Interviewer: What is the target, and where does the binder sit on it?

Designer: The target is major sperm protein from Strongyloidea nematodes. The site combines its N-terminal loop with a neighbouring patch of strands, helices and loops. Every structure and outcome here is a computer prediction rather than a measurement.

Interviewer: The target's sequence is: MKIIKTGVDPHLFIRRRPIRDVNGETWESALTLQNTCQCGVLFKVKCTSNARIEIDDCADILLPGNEVQVPFRKKSAANGQDQLMVLYCLVGKQWMSEGSSAFRCWERAKKQDVITRRKIINIIEK

The starting design, an 88-residue minibinder, is: NPPPFLTEEEMRAHARARIRDIEEAIAEFEELLDQLPEDEARRIRRKNRSGRRELRRLRRRAPTANAEQLKEILQRIDDVFDRLNSDN

Co-folded model of the target and the binder:
């Protein structure tokens, strides 16, 4: 029994959709990212192997209370144990209203001493 | 200079909200402790008291903290959450 219920999760709640086979050798899935805090969440999703896994629209700014789907798929028949990594940091009102691309915001985050958090998602194929 | 990702007031507001949420979760969880073996319940109550004490200190520091201190406060709030949500 966990001491803290899921309702007090950190800034970002992550769900994975069940894997859906496409043709017996490839599959599709998605992460659902939900911003559970009152700040914006600047995120990006990476994986351990770009040769096996392709991720669509892998970076964005997620407004408070909103959620987004980040589709990903297996693009290679080669077996492997892959992980997704969700990197994120918090952004305030100026950054949520600027219309800046998530890519440019991440470039700027590298230059500022910004607290970056991570979550690891294991991909379990069968 | 580009604007900071969070202003000091935004960091304070976030710290206040996180501390409140964690304290509410602790209180809710403590209502369930009677369902556990007594030695396990005692360990959890001790951990919860320690966590609440740290959160109280962080709440008192946040109103007058500068940006670097606020970044530390936010990290320590997350550390309390992680400790309370661990098996140890």
């Amino acid at each position: 029994m966990k001491i803290i219920k899921t309702g007090v999760d950190p800034h970002l709640f992550i769900r994975r959709r069940p894997i859906r086979d496409v043709n017996g050798e490839t599959w599709e899935s998605a992460l659902t990212l939900q911003n559970t805090c009152q700040c914006g969440v600047l995120f990006k999703v990476k994986c351990t192997s770009n040769a096996r896994i392709e991720i669509d629209d892998c970076a964005d700014i997620l407004l408070p209370g909103n959620e987004v789907q980040v589709p990903f798929r297996k693009k290679s028949a080669a077996n492997g144990q892959d992980q997704l990594m969700v990197l994120y940091c918090l952004v305030g009102k100026q950054w949520m209203s600027e219309g800046s691309s998530a890519f440019r915001c991440w470039e700027r985050a590298k230059k500022q001493d910004v607290i970056t958090r991570r979550k690891i998602i294991n991909i379990i194929e069968k | 200079n580009p604007p900071p990702f969070l202003t000091e007031e935004e960091m304070r507001a976030h710290a206040r909200a996180r501390i409140r949420d964690i304290e509410e979760a602790i209180a809710e969880f403590e209502e369930l402790l009677d369902q556990l073996p007594e030695d396990e319940a005692r360990r959890i109550r001790r951990k919860n008291r320690s966590g609440r004490r740290e959160l109280r200190r962080l709440r008192r520091r946040a109103p007058t903290a500068n940006a670097e201190q606020l970044k530390e406060i936010l990290q320590r709030i997350d550390d309390v959450f992680d400790r309370l949500n661990s098996d140890n």

How do they meet?

Designer: The binder's opening loop lies along target residues Leu90 to Trp95. Its first helix meets the target's N-terminal loop, and its third reaches both that loop and target Ile115 and Arg117. Each design is made from, and compared with, the best so far, the incumbent.

Interviewer: Good or bad for binding: F5H+K47E?

Designer: Bad, by prediction. In the binder's opening loop, Phe5 nestles among target Leu42, Val91, Trp95 and Val114, while the binder's Lys47, in helix 2, has no lasting contact. The variant cannot be placed reliably. Polar histidine may suit that greasy pocket poorly, but the swaps aren't separated.

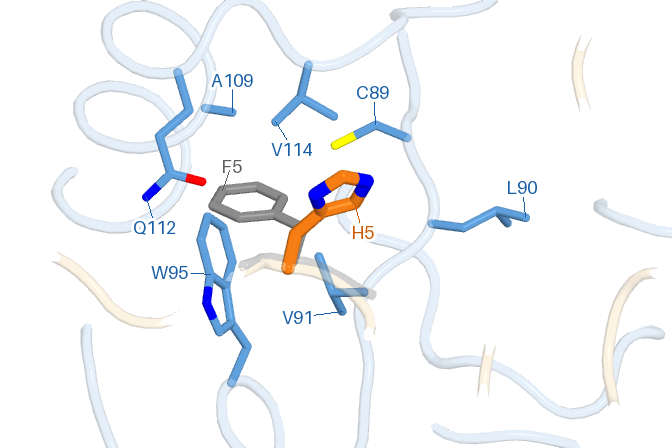
F5H, with the old side chain gray, the new one orange, and target residues including Val91, Trp95 and Val114 blue. Throughout, dashed lines are the polar contacts of just the one model drawn; the text counts only contacts that most of the models share.

Interviewer: Your verdict on A62V: a help, a hindrance, or neither?

Designer: Neither, as modelled. Alanine and valine both stay clear of the target at this helix 2 position, so the extra bulk presumably has nothing to grip.

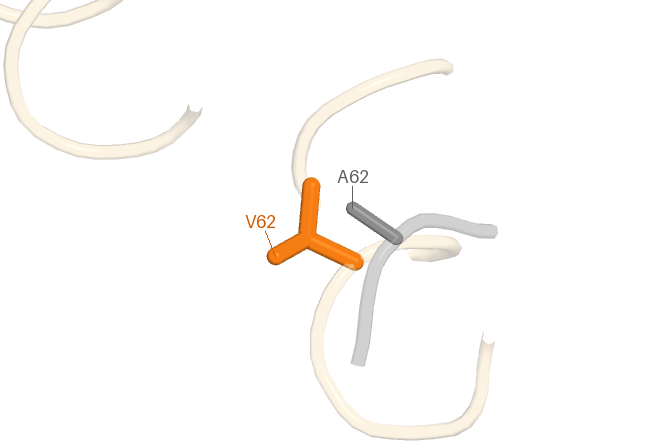
A62V, with no target residue near enough to draw.

Interviewer: Would you estimate that D21E+F81W strengthens, weakens or preserves binding?

Designer: Preserves it, by this prediction. In helix 1, Asp21 grazes target Val8, and glutamate merely grazes Pro10 instead. In helix 3, tryptophan keeps Phe81's contact with target Pro10 but trades Val8 and Asp9 for Ile3 and Ile4, apparently an even exchange.

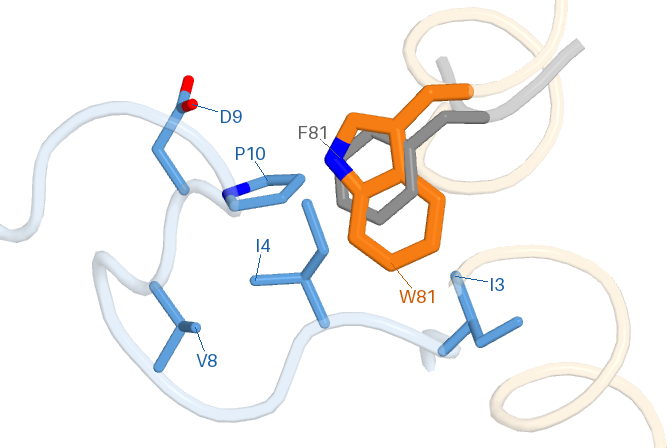
F81W beside target Ile3, Ile4, Val8, Asp9 and Pro10.

Interviewer: Is P3Q+L6I+R18K+K71L good or bad?

Designer: Predicted to be bad. The binder's loop residues Pro3 and Leu6 rest against target Trp95 and Leu90 respectively. Its Arg18 hydrogen-bonds to the target backbone at Val8 and Asp9, and its Lys71 leans on target Ile115. No dependable arrangement emerges afterwards, so the blame can't be divided.

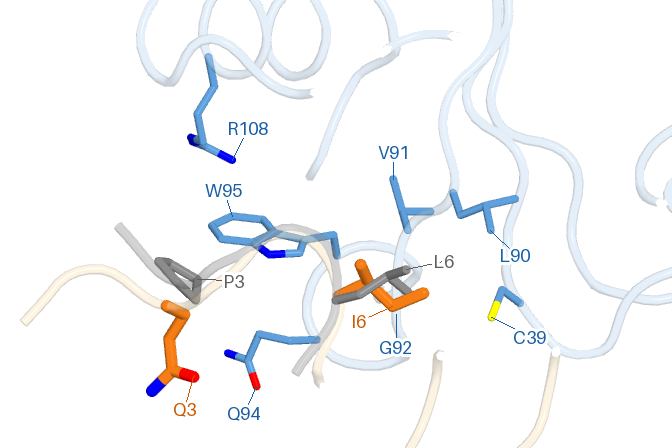
P3Q and L6I near target Cys39, Leu90, Val91, Gln94 and Trp95.

Interviewer: Does P3A help, hinder, or neither?

Designer: Neither, really, in the model. Proline's contacts with target Gln94 and Trp95 give way to a backbone hydrogen bond with target Gln112. The loop seems able to spare this ring.

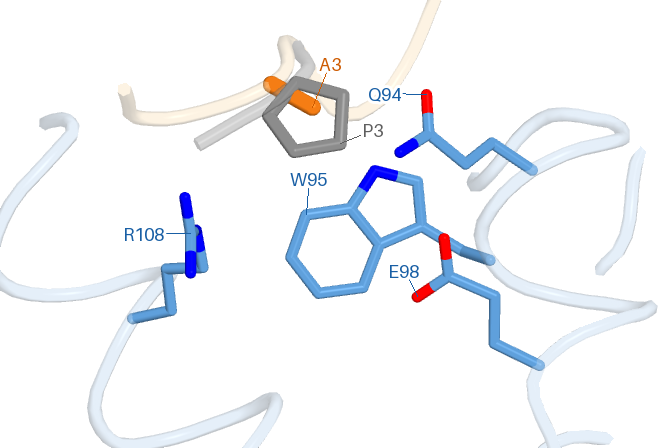
P3A beside target Gln94, Trp95, Glu98 and Arg108.

Interviewer: What is your best estimate for P2A+P4Y+R20D+L84Y?

Designer: Weaker predicted binding. In the binder's loop, Pro2 touches target Arg108 and Pro4's backbone bonds to target Trp95. On its helices, Arg20 skims target Gln38 and Leu84 meets target Ile3. The variant's placement is uncertain; losing two prolines might loosen the loop.

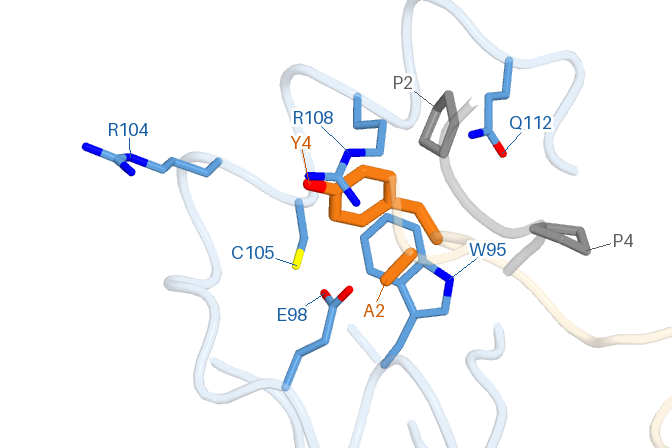
P4Y and P2A, laid onto the incumbent's pose, near target Trp95, Arg108 and Gln112.

Interviewer: Good or bad for binding: P3L+E10L+F29W+K71Y?

Designer: Very bad, as computed. Besides changing the binder's Pro3 and Lys71, this alters two helix 1 contacts: Glu10 hydrogen-bonds to the backbone of target Lys93, and Phe29 covers target Met1 to Ile3. Leucine's side chain cannot make that bond, though without a trustworthy new structure the cause stays open.

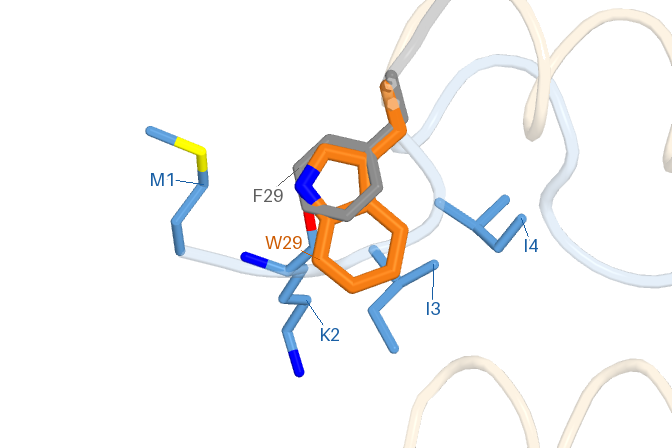
F29W, laid onto the incumbent's pose, beside target Met1, Lys2, Ile3 and Ile4.

Interviewer: And your verdict on E10T+Q75H?

Designer: A large predicted hindrance. The binder's Gln75, in helix 3, has no stable contact, and the variant finds no convincing fit. Threonine is probably too short to replace Glu10's bond to target Lys93. Both designs lacking that glutamate fare very poorly, although neither changes it alone.

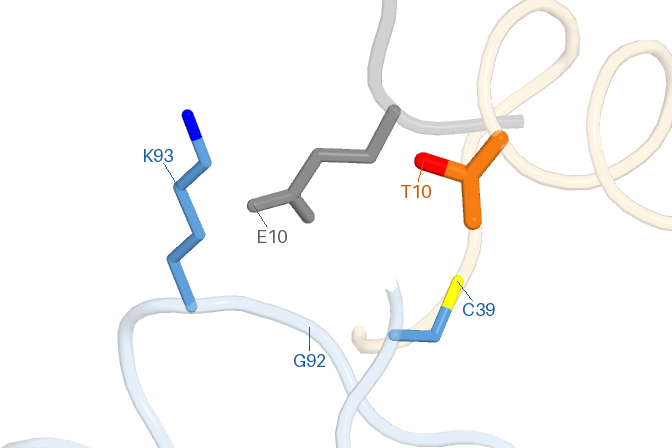
E10T near target Cys39, Gly92 and Lys93.

Interviewer: Does N48M+L74I strengthen, weaken or preserve binding?

Designer: It is expected to preserve it. In helix 2, methionine settles against target Ile3, which Asn48 only brushes. In helix 3, isoleucine just reaches target Ile115, where Leu74 has no regular contact. Small losses elsewhere may offset these gains, and the starting design remains the incumbent.

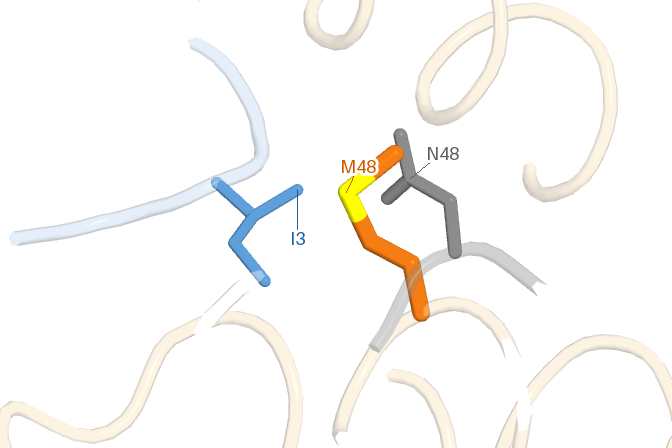
N48M beside target Ile3.

Interviewer: Good or bad: D78L?

Designer: Very good, by prediction, and it becomes the incumbent. Asp78 in helix 3 forms a salt bridge with target Arg117. Leucine lies against that arginine instead, while the binder's Asp82, one turn along, takes up the bridge. Arginine has a hydrocarbon stem and a charged tip, so this pairing plausibly satisfies both.

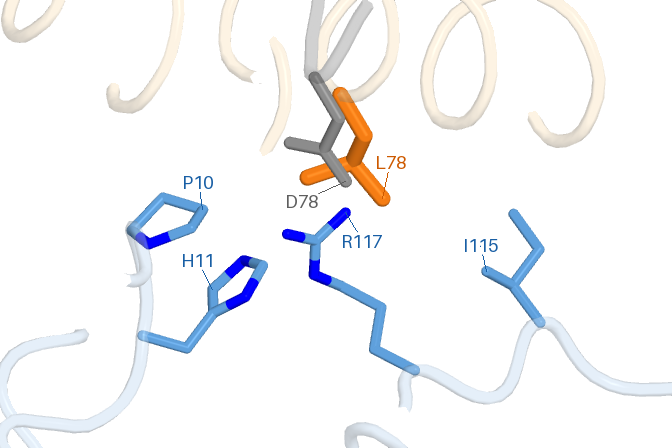
D78L with target Pro10, His11, Ile115 and Arg117.

Interviewer: Is F5A a help, a hindrance, or neither?

Designer: A severe hindrance, as modelled. Alanine's methyl group cannot fill the space the phenyl ring occupies among target Val91, Trp95 and Val114, and the binder no longer has a clear position. That suggests this incumbent depends on the ring as an anchor.

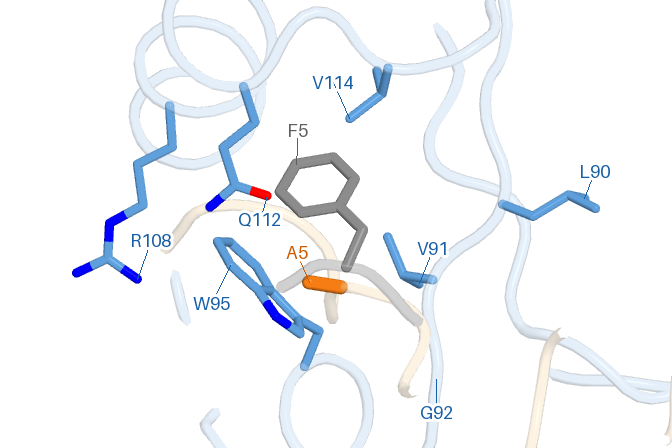
F5A, laid onto the incumbent's pose, among target Val91, Trp95, Gln112 and Val114.

Interviewer: Could you estimate what L74Q+Q75M does to binding?

Designer: Weakens it, by this prediction. Both helix 3 positions go from grazing target Ile115 to pressing against it, while the binder's Phe5 loses a backbone bond to target Gln112. The contacts don't clearly explain the decline.

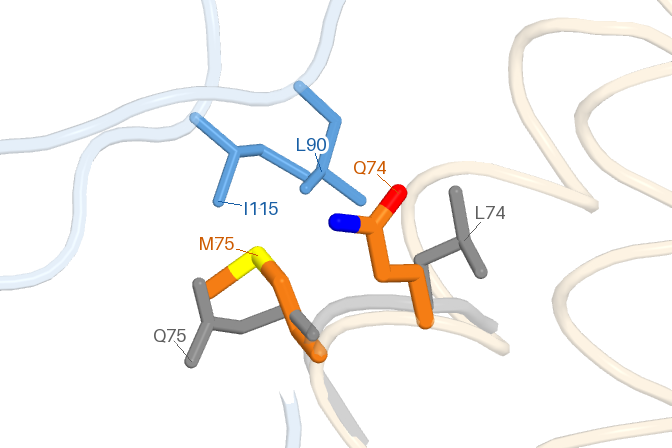
L74Q and Q75M near target Leu90 and Ile115.

Interviewer: Good or bad for binding: H14F+N85D?

Designer: Very bad, the model says. His14 in helix 1 hydrogen-bonds to target His11 and touches Cys37, Cys39 and Leu90 there. Asn85 in helix 3 contacts target Lys2 and Ile4. The new complex is too uncertain to read, but losing histidine's bond or putting a charge beside an isoleucine could each be costly.

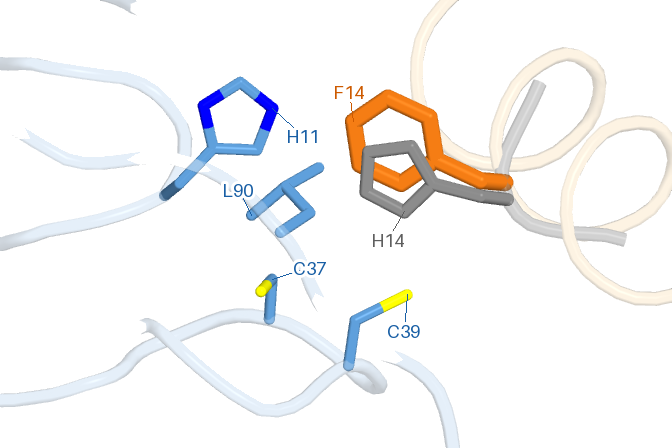
H14F among target His11, Cys37, Cys39 and Leu90.

Interviewer: What is your verdict on F5Q?

Designer: A major hindrance to predicted binding. Glutamine keeps the loop's backbone bonds to target Gly92 and Gln112 and adds a bond to Leu90, but loses the ring's contacts with target Leu42, Cys89 and Ala109. An extra hydrogen bond seems poor compensation for that nonpolar packing.

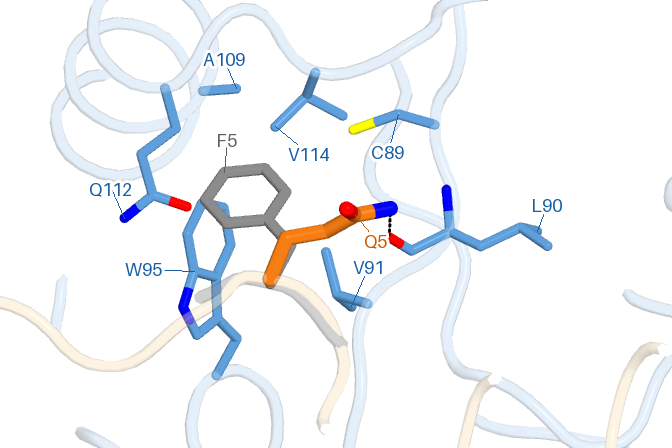
F5Q among target Cys89, Leu90, Trp95, Ala109 and Val114.

Interviewer: Would F5A+D21Y strengthen, weaken or preserve binding?

Designer: Strengthen it, as computed, and both swaps enter the incumbent. The binder's Ala5 keeps the backbone bonds and still touches target Trp95 and Val114, though it reaches less of the pocket. In helix 1, Tyr21 lies against target Pro10, where Asp21 had no sustained contact.

Since F5A alone does so badly on the same background, the tyrosine makes the difference. Aromatic rings sit well on proline, so it may supply an alternative anchor. Nothing here shows that alanine itself beats phenylalanine.

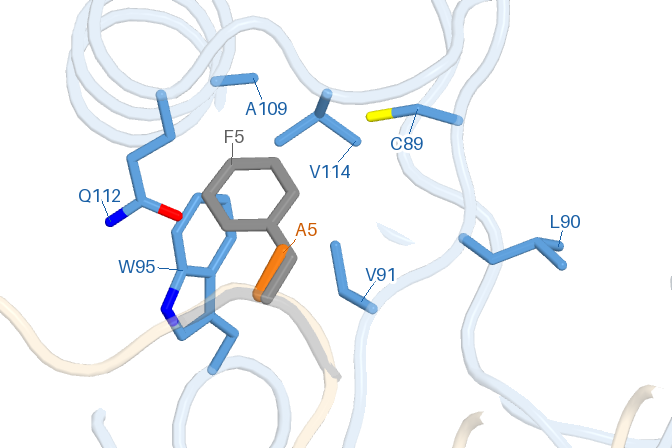
F5A beside target Val91, Trp95, Gln112 and Val114.

Interviewer: Is G51A+F81W good or bad?

Designer: Bad, in the prediction. Binder position 51, in helix 2, stays off the target either way, and tryptophan meets the same target residues as Phe81: Ile4, Val8, Asp9 and Pro10. The contacts leave this loss unexplained.

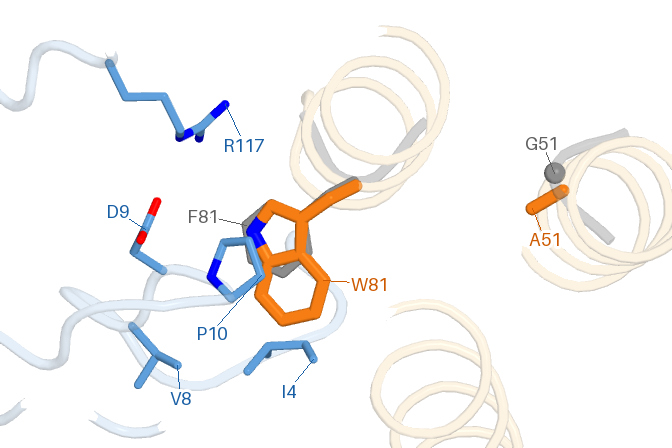
F81W and G51A, with target Ile4, Val8, Asp9, Pro10 and Arg117.

Interviewer: A help, a hindrance, or neither: A5P+L6A+F29I+L36M?

Designer: A large computed hindrance. Proline lacks the amide hydrogen that the binder's Ala5 may need for bonding to target Gly92, and trimming its Leu6 likely sacrifices contact with target Cys39, Leu90 and Val91. The binder's Phe29 and Leu36 both touch target Met1 beforehand. With no credible new placement, these remain suspects.

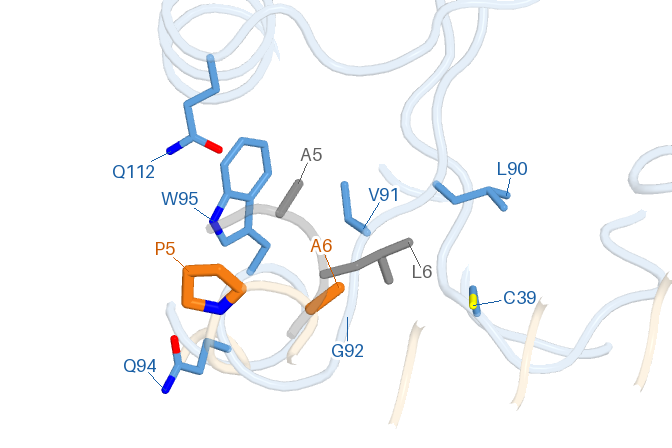
A5P and L6A, laid onto the incumbent's pose, near target Cys39, Leu90, Val91 and Gly92.

Interviewer: Your best estimate for R18F+F29I+F81W+N85A?

Designer: Stronger predicted binding, and all four swaps carry forward. In helix 1, Phe18 rests on target Pro10 and His11, giving up arginine's bond to the Pro10 backbone, and position 29 moves from the target's first three residues to its Ile4. In helix 3, Trp81 adds a hydrogen bond to the backbone of target Val8, which phenylalanine's ring cannot donate. Ala85 bonds through its backbone to target Thr6, replacing asparagine's bonds to Lys2 and Ile4.

No single swap earns the credit. F81W also appears in a neutral design and a worse one, so its value may depend on its neighbours.

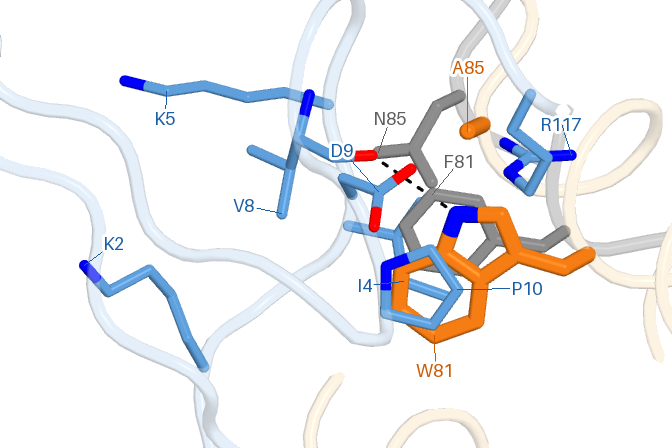
F81W and N85A near target Lys2, Ile4, Val8 and Pro10.

Interviewer: Good or bad for binding: D82V+A85T?

Designer: Very bad, as predicted. Valine removes Asp82's salt bridge with target Arg117, and Thr85 loses alanine's bonds to target Thr6. Both helix 3 positions disengage and the binder shifts. The lost charge, or branched side chains that suit helices poorly, could be responsible.

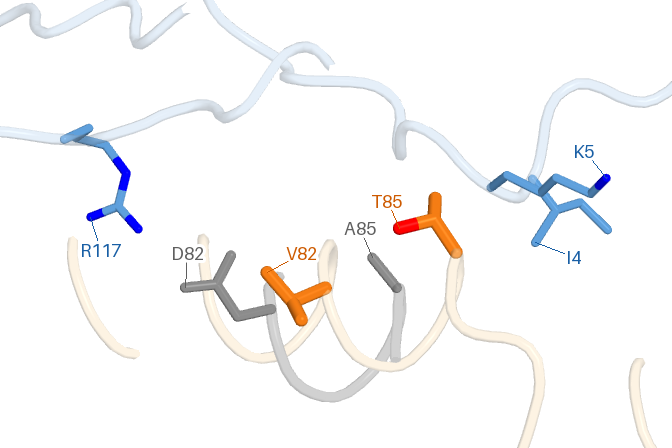
A85T and D82V near target Ile4, Lys5 and Arg117.

Interviewer: Which design is best overall?

Designer: The one carrying F5A+R18F+D21Y+F29I+D78L+F81W+N85A, which has a confidently modelled interface and is predicted to bind far better than the start.

Its sequence is: NPPPALTEEEMRAHARAFIRYIEEAIAEIEELLDQLPEDEARRIRRKNRSGRRELRRLRRRAPTANAEQLKEILQRILDVWDRLASDN

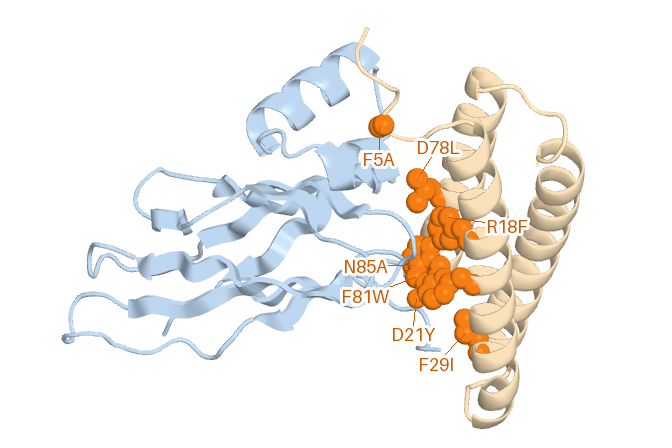
The whole final complex, with the target pale blue, the binder pale orange and side chains that differ from the start as orange spheres.

Interviewer: So what does this target want from a binder?

Designer: The predictions favor a nonpolar side chain and an acid together at target Arg117, supplied by the binder's Leu78 and Asp82. The leucine is the clearest single gain. Around target Pro10 they favor aromatics: the binder's Tyr21, with Phe18 and Trp81 supported only as part of a group. That group also puts Ile29 against target Ile4 and a small Ala85 beside target Thr6.

The binder's opening loop should keep its backbone bonds to target Gly92, Trp95 and Gln112, with hydrophobic Leu6 alongside. At binder position 5, phenylalanine is favored over alanine or glutamine while Asp21 remains, and alanine is tolerated with Tyr21. The binder's hydrogen-bonding Glu10 and His14 look worth keeping, though that evidence comes from combined swaps.

The predictions argue against polar side chains or proline at position 5, several simultaneous changes to the opening loop, and removing Asp82 while enlarging Ala85. Extra contact with target Ile115 brings no predicted benefit in the designs that add it.